# Fitting a nanobody to a strand and loop on an SgcJ/EcaC family oxidoreductase

A surface rich in glycine, serine, threonine and valine gives a binder few large side chains to grip. Much of what it offers is backbone, whose polar groups must trade water for well-placed partners when buried. That was the problem at this site on an SgcJ/EcaC family oxidoreductase, where a run of small residues lay between acidic ones.

Target sequence: MGEHAAMLERYIAAFNAGDTAGYAACYAPDVVLVNGAGQELAGPEAITRFYAGLRGQVARELVVEGVVEGENCIAAALRSTFEALADGVTVGSVVLDRGDRFHLRSMALYEIERGLFKRINATSLERTVVRRGEG

Starting nanobody: QVQLVESGGGLVRPGGSLRLSCAASGSISNFVLLGWYRQAPGKQRELVARIEKDGSTKYADSVKGRFTISRDNAKNAVYLQMNSLKPEDTAVYYCNAKGDYARGRDYWGQGTQVTVSS

Folding the sequences together gives this model.
């Protein structure tokens, strides 16, 4: 049974494509996302506004490295890559300048009700900063 | 909500010194990036100096060696020591703070005028 995995794949693909309507369609009206820093985003509009605020500052890609499906949830191992498009961009507690990269490994639990994400809880596992020219 | 209030601006002769202070209404220890920006009439706001949580600093090329940014977490304050001032340094100076998370929120002060005139 890969129904939740297919849903997550669709959600991540829309997110990476910048398709806000596509990934937001996966949210319940009362969705709550808690990111690895403990920040709570309540409702689809809060989540999409948060990611829109980052769009001009970083180029971001999200990769699913593995999943565990439950009856009403899916857990995923995730890798995020950020590249700073400007100087002085903050991502979490890290300051990036143009061309710097930030790599984040995380875990997230997606709770699902009636085919929609009801709650997303994420935590950070590992962070790596690669400064431009240190490569 | 954190409020930032700048002070210490004024009129000074070329070659003089000023020290700007930025007082925060709350703790600054959690801010990832603190900085001073300036805007002269008809020009865009530009970075002058910034200081990270770990004490790392960066300066605009035009002020290197003359200006020093510092922070005092116990007093919830950020400072800019400005030495060897030039007429080109004339601007409104703004304090800026960015939080620990990418929430899209910057905090800005109201600004303090610095005028360097012979």
């Amino acid at each position: 049974m890969g129904e939740h995995a297919a849903m997550l794949e669709r959600y991540i693909a829309a997110f990476n494509a910048g398709d806000t309507a596509g990934y937001a369609a996966c949210y319940a009206p009362d969705v709550v996302l808690v990111n690895g820093a403990g920040q709570e985003l309540a409702g689809p509009e809060a989540i999409t506004r948060f990611y829109a605020g980052l769009r001009g500052q970083v180029a971001r890609e999200l990769v699913v490295e593995g999943v565990v499906e439950g009856e009403n949830c899916i857990a995923a191992a995730l890798r995020s890559t950020f590249e700073a498009l400007a100087d002085g961009v903050t991502v979490g507690s890290v300051v990036l300048d143009r061309g710097d990269r930030f790599h984040l490994r995380s875990m997230a639990l997606y709770e699902i009700e009636r085919g929609l994400f009801k709650r997303i809880n994420a935590t950070s596992l590992e962070r790596t900063v690669v400064r431009r020219g240190e490569g | 909500q954190v409020q930032l209030v700048e002070s210490g601006g004024g009129l000074v002769r070329p070659g003089g010194s000023l020290r700007l202070s930025c007082a925060a209404s709350g703790s600054i220890s959690n801010f990832v990036l603190l900085g001073w920006y300036r805007q002269a009439p008809g020009k865009q706001r530009e970075l002058v100096a910034r200081i990270e949580k770990d004490g790392s600093t960066k300066y605009a090329d035009s002020v290197k060696g003359r200006f020093t940014i510092s922070r005092d977490n116990a007093k919830n304050a950020v400072y800019l020591q400005m030495n060897s001032l030039k007429p080109e340094d004339t601007a409104v100076y703004y304090c800026n703070a960015k939080g620990d998370y990418a929430r899209g929120r910057d905090y800005w002060g109201q600004g303090t005028q610095v005028t360097v005139s012979s």

All structures and binding outcomes here came from computation, not from experiment. Each mutant was built on the best design available at the time, called the baseline, and compared with it. Every edit was in the nanobody.

## D100Q

Glutamine replaced D100 in CDR3, an aspartate that only grazed the target's G92. The mutant was predicted to bind far more weakly, and the starting design remained the baseline.

No reliable bound arrangement emerged. Glutamine is longer and uncharged, and either change could have mattered, but so faint an original contact did not explain the size of the loss.

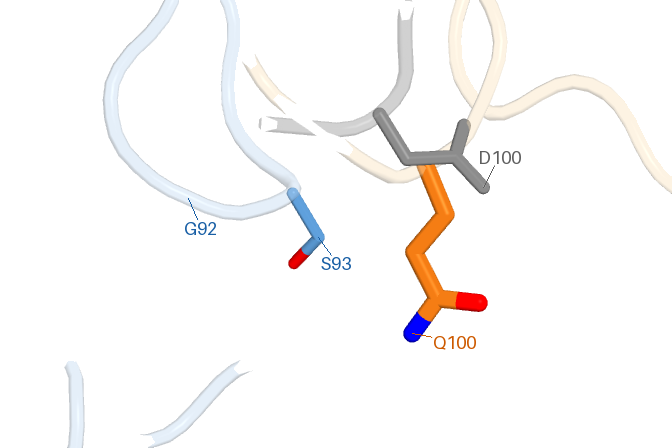
D100Q is shown with the old side chain in gray, the new one in orange, and target residues G92 and S93 in blue. In every panel, a dashed line is a polar contact in that particular model; only those that persist from model to model count as bonds in the text.

## R50K

The binder's R50, in CDR2, formed a salt bridge with the target's D97. Exchanging it for lysine gave a mutant that underperformed badly in silico and could not be placed on the target with confidence.

Positive charge alone was apparently insufficient. Arginine reaches farther than lysine, and its flat guanidinium group may have met the carboxylate in a way that an amine could not.

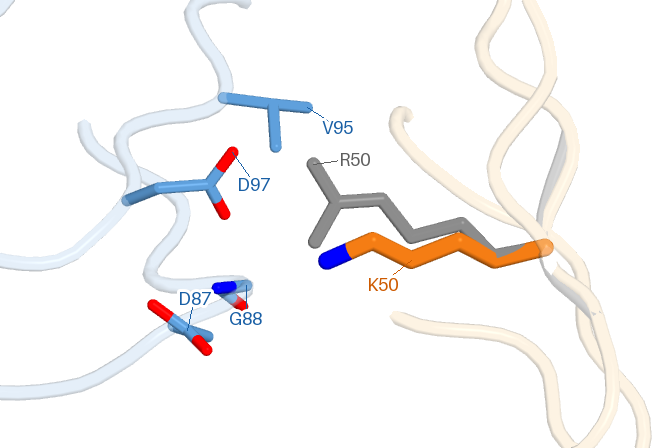
R50K, overlaid on the earlier design's pose, appears with target residues D87, G88, V95 and D97.

## L33Y

In CDR1, L33 rested against the target's G88 and V95 and was changed to tyrosine. Predicted binding was weaker, so leucine stayed.

The mutant's position on the target was uncertain, leaving no new contacts to interpret. A rigid aromatic ring may have fitted this small patch less well than a branched aliphatic side chain.

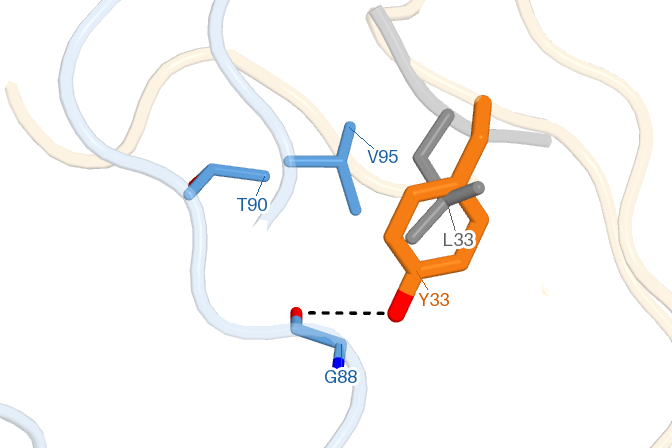
L33Y is drawn beside the target's G88, T90 and V95.

## D100L

This edit put leucine in place of CDR3's D100, at its glancing contact with the target's G92. The mutant underperformed the baseline by a wide margin in silico.

It yielded no dependable complex. Leucine roughly resembles aspartate in its branching but has no side-chain charge or hydrogen bonding. Taken with glutamine, it suggested that the position needed a short, acidic group.

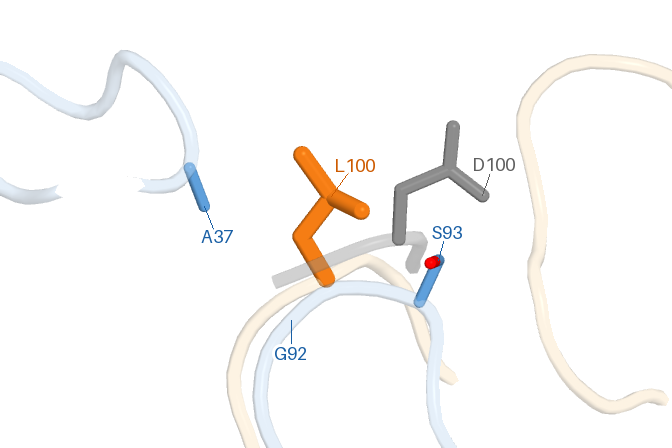
The close-up shows D100L with target residues A37, G92 and S93.

## K98L

K98, near the start of CDR3, lay against the target's T90. With leucine there, the nanobody was predicted to bind much more weakly, and the edit was dropped.

How this mutant would dock was unresolved. Although leucine offers a hydrocarbon surface for packing, it lacks lysine's length and terminal amine, and one or both were probably useful here.

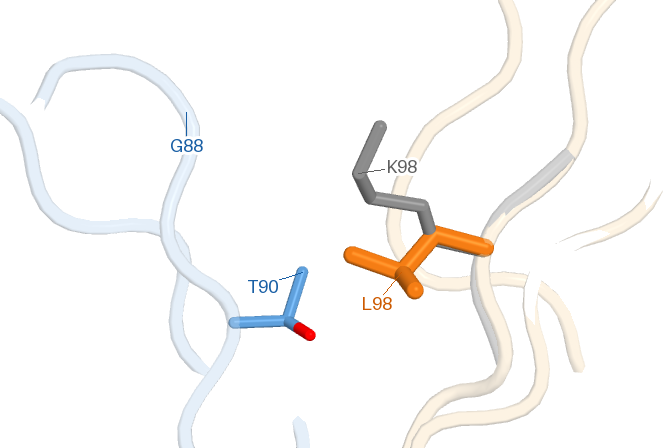
K98L is superimposed on the earlier design's pose, next to target residues G88 and T90.

## R103T

Farther along CDR3, R103 brushed the target's Q39 and F50 and was replaced by threonine. The mutant performed about the same in silico, and the baseline did not change.

Threonine retained only a light touch on the target's Q39. Since a long, charged side chain could be removed at no evident cost, arginine seemed to contribute little net benefit.

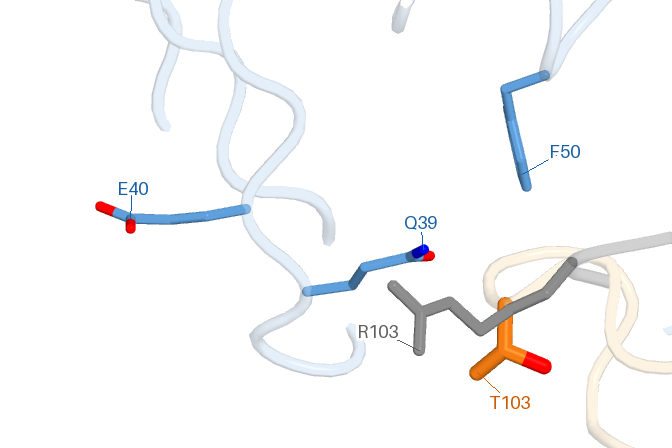
R103T is pictured with Q39, E40 and F50 of the target.

## R103P

The same arginine, with its marginal contacts to the target's Q39 and F50, was changed to proline. This mutant was predicted to bind more tightly and became the baseline.

P103 settled against G53 and L54 on a target helix. Elsewhere in CDR3, D100 gained hydrogen bonds to the backbone and side chain of the target's S93, while the binder's Y101 picked up packing against the target's F50. Proline restricts backbone rotation, so it plausibly favored a loop shape that presented its neighbors well, besides supplying a compact nonpolar surface.

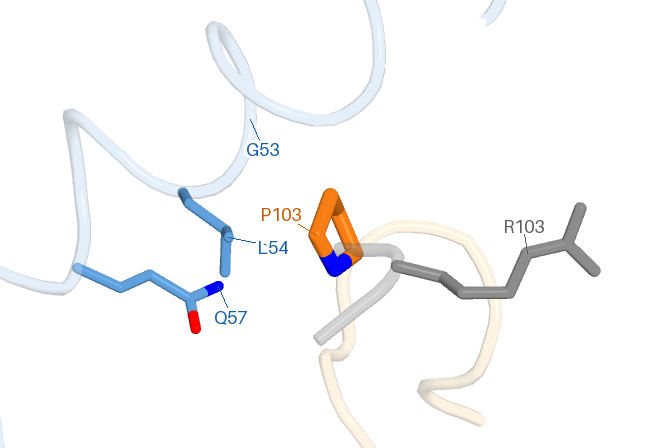
R103P is shown with target residues G53, L54 and Q57, with the old binder overlaid on the new pose.

## D100R

On the proline-containing baseline, the binder's D100 sat against the target's G92 and hydrogen bonded to the backbone of G92 and S93 and to the S93 side chain. An arginine substitution underperformed in silico.

R100 still lay against the target's G92, but its only hydrogen bonding was main chain to main chain with that glycine. The binder's Y101 also lost contact with the target's L54. Arginine's side chain donates hydrogen bonds where aspartate's accepts them, which likely made it a poor partner for this loop.

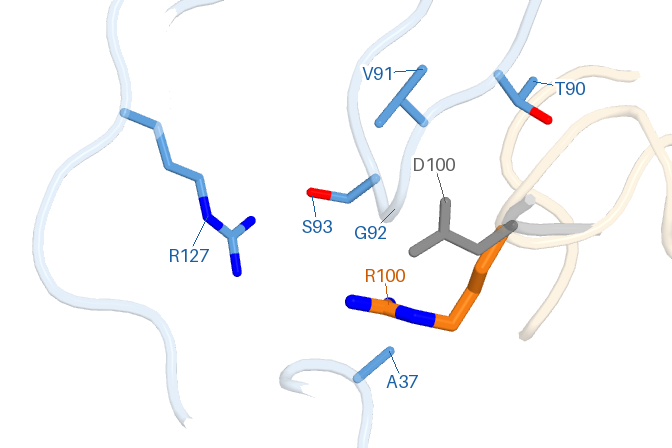
D100R appears among target residues A37, T90, V91, G92, S93 and R127.

## V32A

V32 in CDR1, which leaned on the target's T90 and S93, was trimmed to alanine. The resulting nanobody was predicted to bind more weakly.

Alanine still reached the same residues, yet the binder's D100 lost its hydrogen bonds to the target's G92 and S93. Valine's bulk may therefore have helped keep the target loop aligned with CDR3, an effect easy to miss by inspecting only the edited residue.

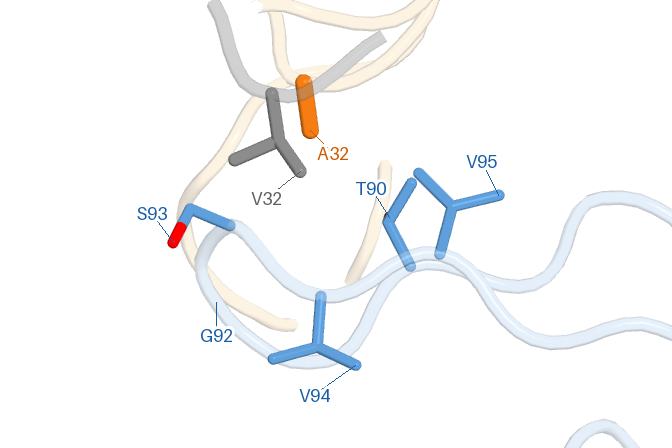
V32A is drawn with the target's T90, G92, S93, V94 and V95.

## D100Q on the R103P baseline

Glutamine was tried again at binder position 100, where aspartate was now hydrogen bonded to the target's G92 and S93. In silico, the mutant underperformed, and aspartate was retained.

This time the contacts could be read. Q100 stayed against the target's G92 but made none of those hydrogen bonds. An amide can accept hydrogen bonds, so the likely trouble was the extra length, the missing charge, or both.

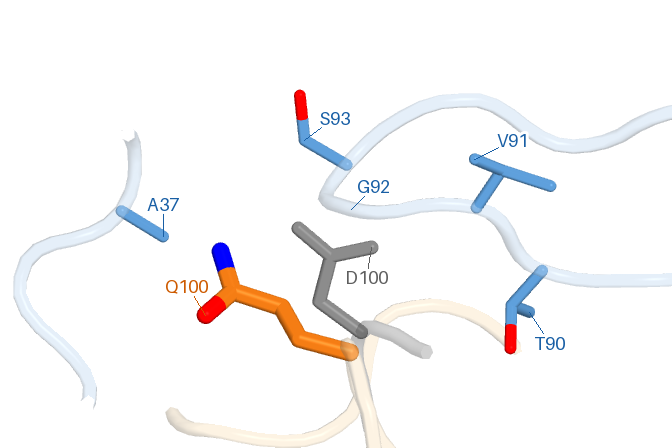
D100Q is seen alongside target residues A37, T90, V91, G92 and S93.

## P103F

Phenylalanine took the place of CDR3's P103, which had been resting on the target's G53 and L54. Binding was predicted to weaken, so proline was carried forward.

The aromatic ring contacted the target's A37 and Q39 instead of the helix, and the backbone of the binder's A102 gained a hydrogen bond to that glutamine. However, the binder's D100 lost its bond to the target's S93 side chain, and its neighbor Y101 no longer packed against the target's G92. This supported the idea that proline's shape mattered more than hydrophobicity alone.

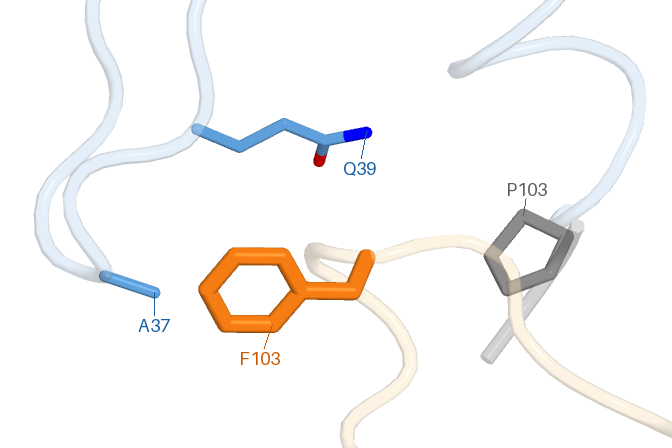
P103F appears with target residues A37 and Q39, with the old binder superimposed on the new pose.

## D106E

D106, toward the end of CDR3, had no persistent contact with the target and was lengthened to glutamate. The mutant outperformed the baseline in silico and replaced it, so both R103P and D106E were carried forward.

E106 made no lasting contact either, but hydrogen bonds appeared elsewhere. The binder's K98 bonded to the backbone of the target's G88, and the backbones of binder residues D100 and Y101 bonded to the target's Q39 and T90, respectively. The extra methylene may have let CDR3 settle differently, though the contacts did not reveal how.

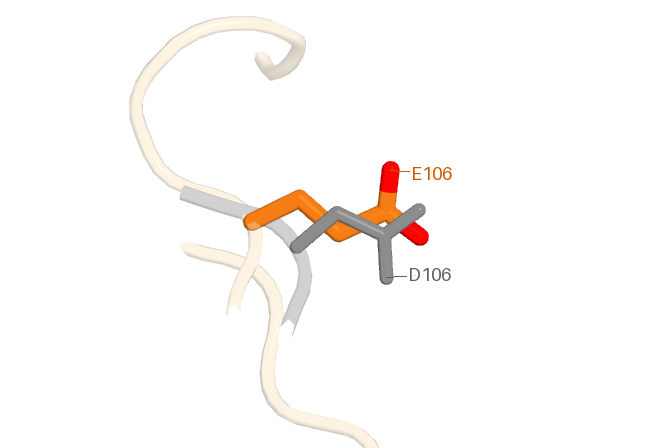
D106E is shown with no target residue near enough to be drawn.

## L33F

CDR1's L33, still seated on the target's G88 and V95, was changed to phenylalanine. The mutant was predicted to bind far more weakly than the new baseline.

F33 kept those partners, but the binder's R50 now touched the target's V95 and came close to its R131, a like charge. The binder's D100 lost packing with the target's A37 and hydrogen bonds to its Q39 and G92. The ring probably shifted how the nanobody sat. Tyrosine had also fared worse, which pointed to aromatic bulk as the shared problem.

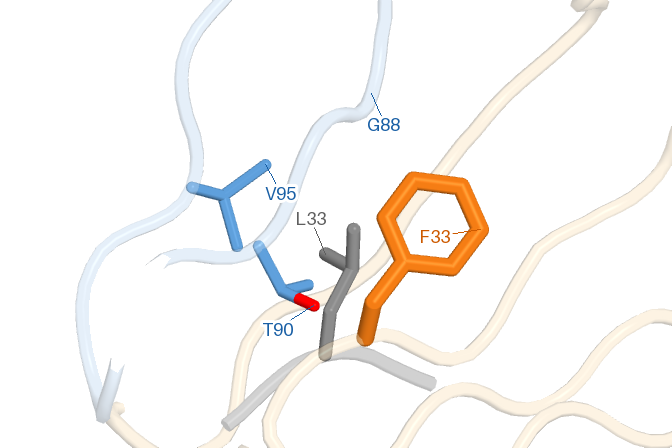
The view shows L33F with target residues G88, T90 and V95.

## E52M

E52 in CDR2 lay against the target's V95 and was replaced by methionine. This mutant underperformed severely in silico, with no trustworthy binding geometry.

Methionine would ordinarily suit a valine neighbor, so that contact did not explain the result. The glutamate's charge may have helped organize CDR2, which also carried the basic R50 and K58.

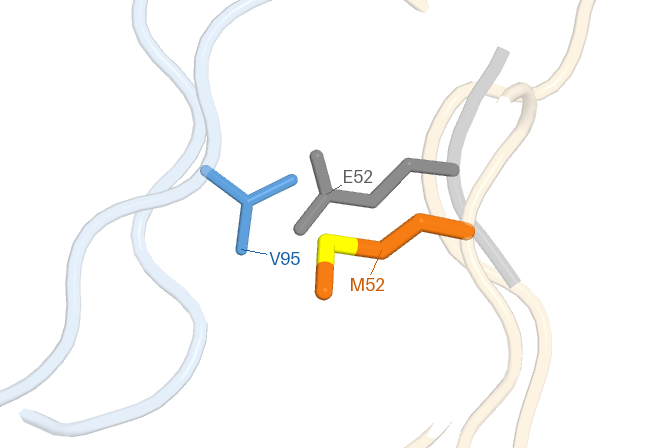
E52M is pictured next to the target's V95.

## K58N

Like R50, CDR2's K58 formed a salt bridge with the target's D97. Substituting asparagine led to much weaker predicted binding.

The mutant had no well-defined placement on the target. Asparagine is short and neutral and cannot form that ion pair, and R50 apparently could not compensate.

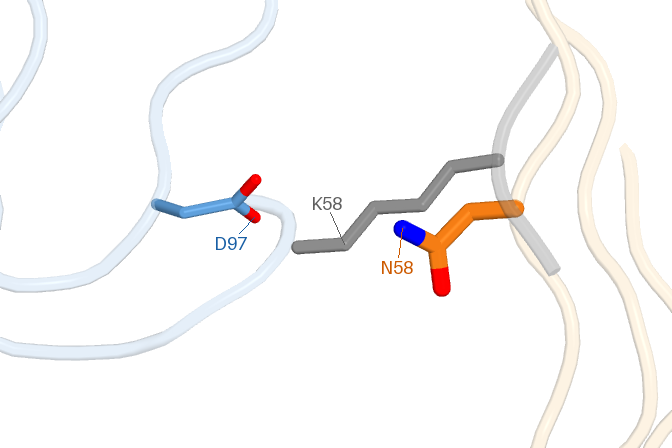
K58N is drawn with D97 of the target.

## G99S

G99 in CDR3 hydrogen bonded through its backbone to the target's T90. When it became serine, the nanobody underperformed heavily in silico.

S99 only skimmed that threonine. Next door, the binder's D100 lost its contact with the target's A37 and its bonds to the target backbone at G92 and S93. Glycine allows close approaches and backbone angles that other residues resist, and the loop probably relied on one of those freedoms.

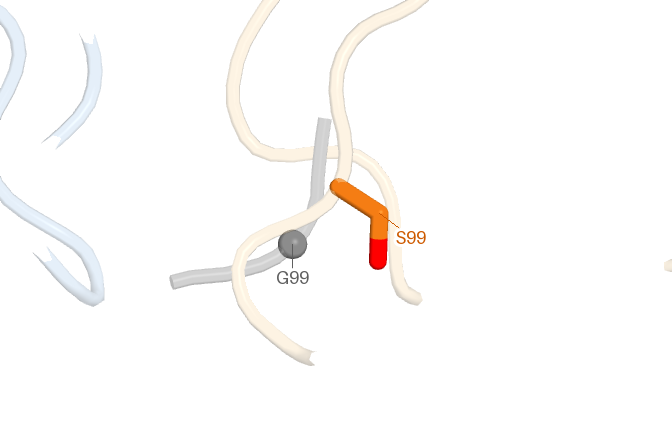
G99S appears without target residues, as none lay within drawing range.

## R105Y

The binder's R105, in CDR3, packed against the target's Q39 and was exchanged for tyrosine. The mutant was predicted to bind more weakly and was set aside.

Tyrosine made only slight contact with that glutamine, and the binder's D100 lost its packing against the target's A37. Arginine's flexible chain may have followed this surface more closely than a stiff ring could.

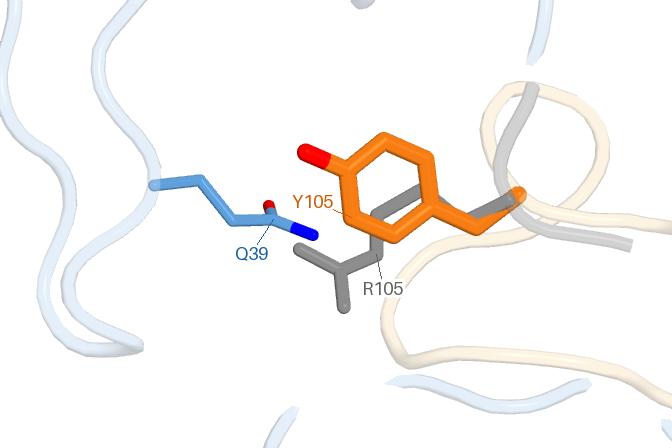
R105Y is shown beside target residue Q39.

## V32Y

Tyrosine was introduced at CDR1's V32, which contacted the target's T90 and S93. Predicted binding was far weaker, and valine stayed.

Y32 preserved that packing and added a hydrogen bond to the target's S93. Meanwhile, binder residues D100 and Y101 lost backbone hydrogen bonds to the target's Q39 and T90, respectively. Both alanine and tyrosine thus disturbed CDR3, suggesting that valine was about the size needed to support its fit.

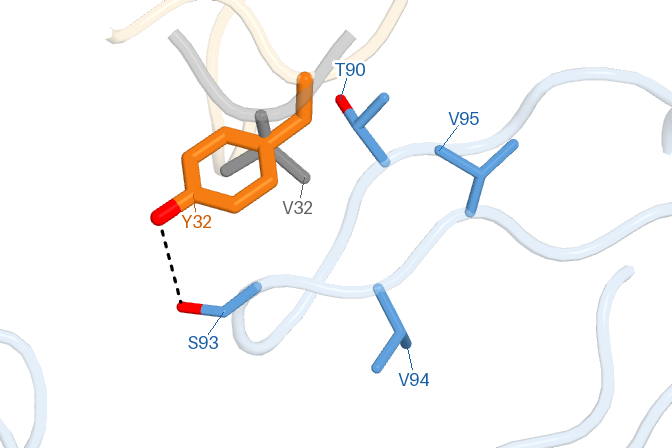
V32Y is displayed with the target's T90, S93, V94 and V95.

## The final design: R103P and D106E

The best design overall combined R103P and D106E. It was predicted to bind far more tightly than the starting nanobody, although confidence in its modelled interface was only moderate.

Final sequence: QVQLVESGGGLVRPGGSLRLSCAASGSISNFVLLGWYRQAPGKQRELVARIEKDGSTKYADSVKGRFTISRDNAKNAVYLQMNSLKPEDTAVYYCNAKGDYAPGREYWGQGTQVTVSS

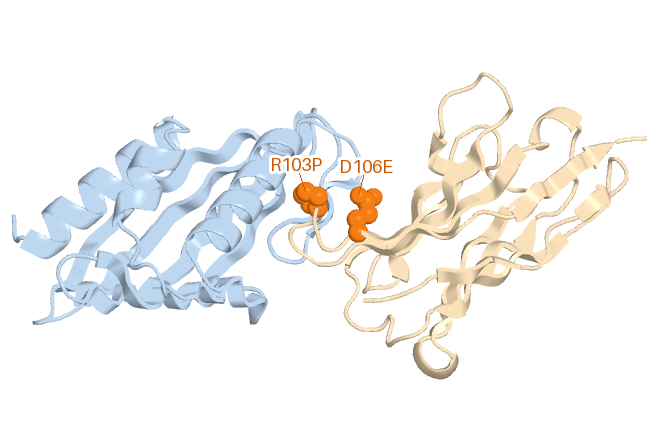
The whole final complex is shown with the target in pale blue, the binder in pale orange, and the R103P and D106E side chains as orange spheres.

## What this target wants from a binder

The predictions favored a CDR3 shaped to hydrogen bond along the target from G88 to S93. On the binder, that meant a long, basic lysine at 98, glycine at 99 and a short, acidic aspartate at 100. The binder's Y101 was never edited, but it packed broadly against the target's A37, Q39, F50, L54, V91 and G92.

Proline was preferred at binder position 103, where it ended up against the target's G53 and Q57. Arginine was favored at 105, against the target's Q39, and glutamate at 106, where it seemed to act indirectly.

Outside CDR3, the predictions favored medium-sized aliphatic residues at binder positions 32 and 33, glutamate at 52 beside the target's V95, and the binder's R50 and K58 paired with the target's D97. They disfavored aromatic rings at binder positions 32, 33, 103 and 105, trimming V32, adding a side chain at 99, and every replacement tried for D100, K98 or the charged CDR2 residues. A new local contact was generally a poor trade when it cost CDR3 its hydrogen bonds to the target.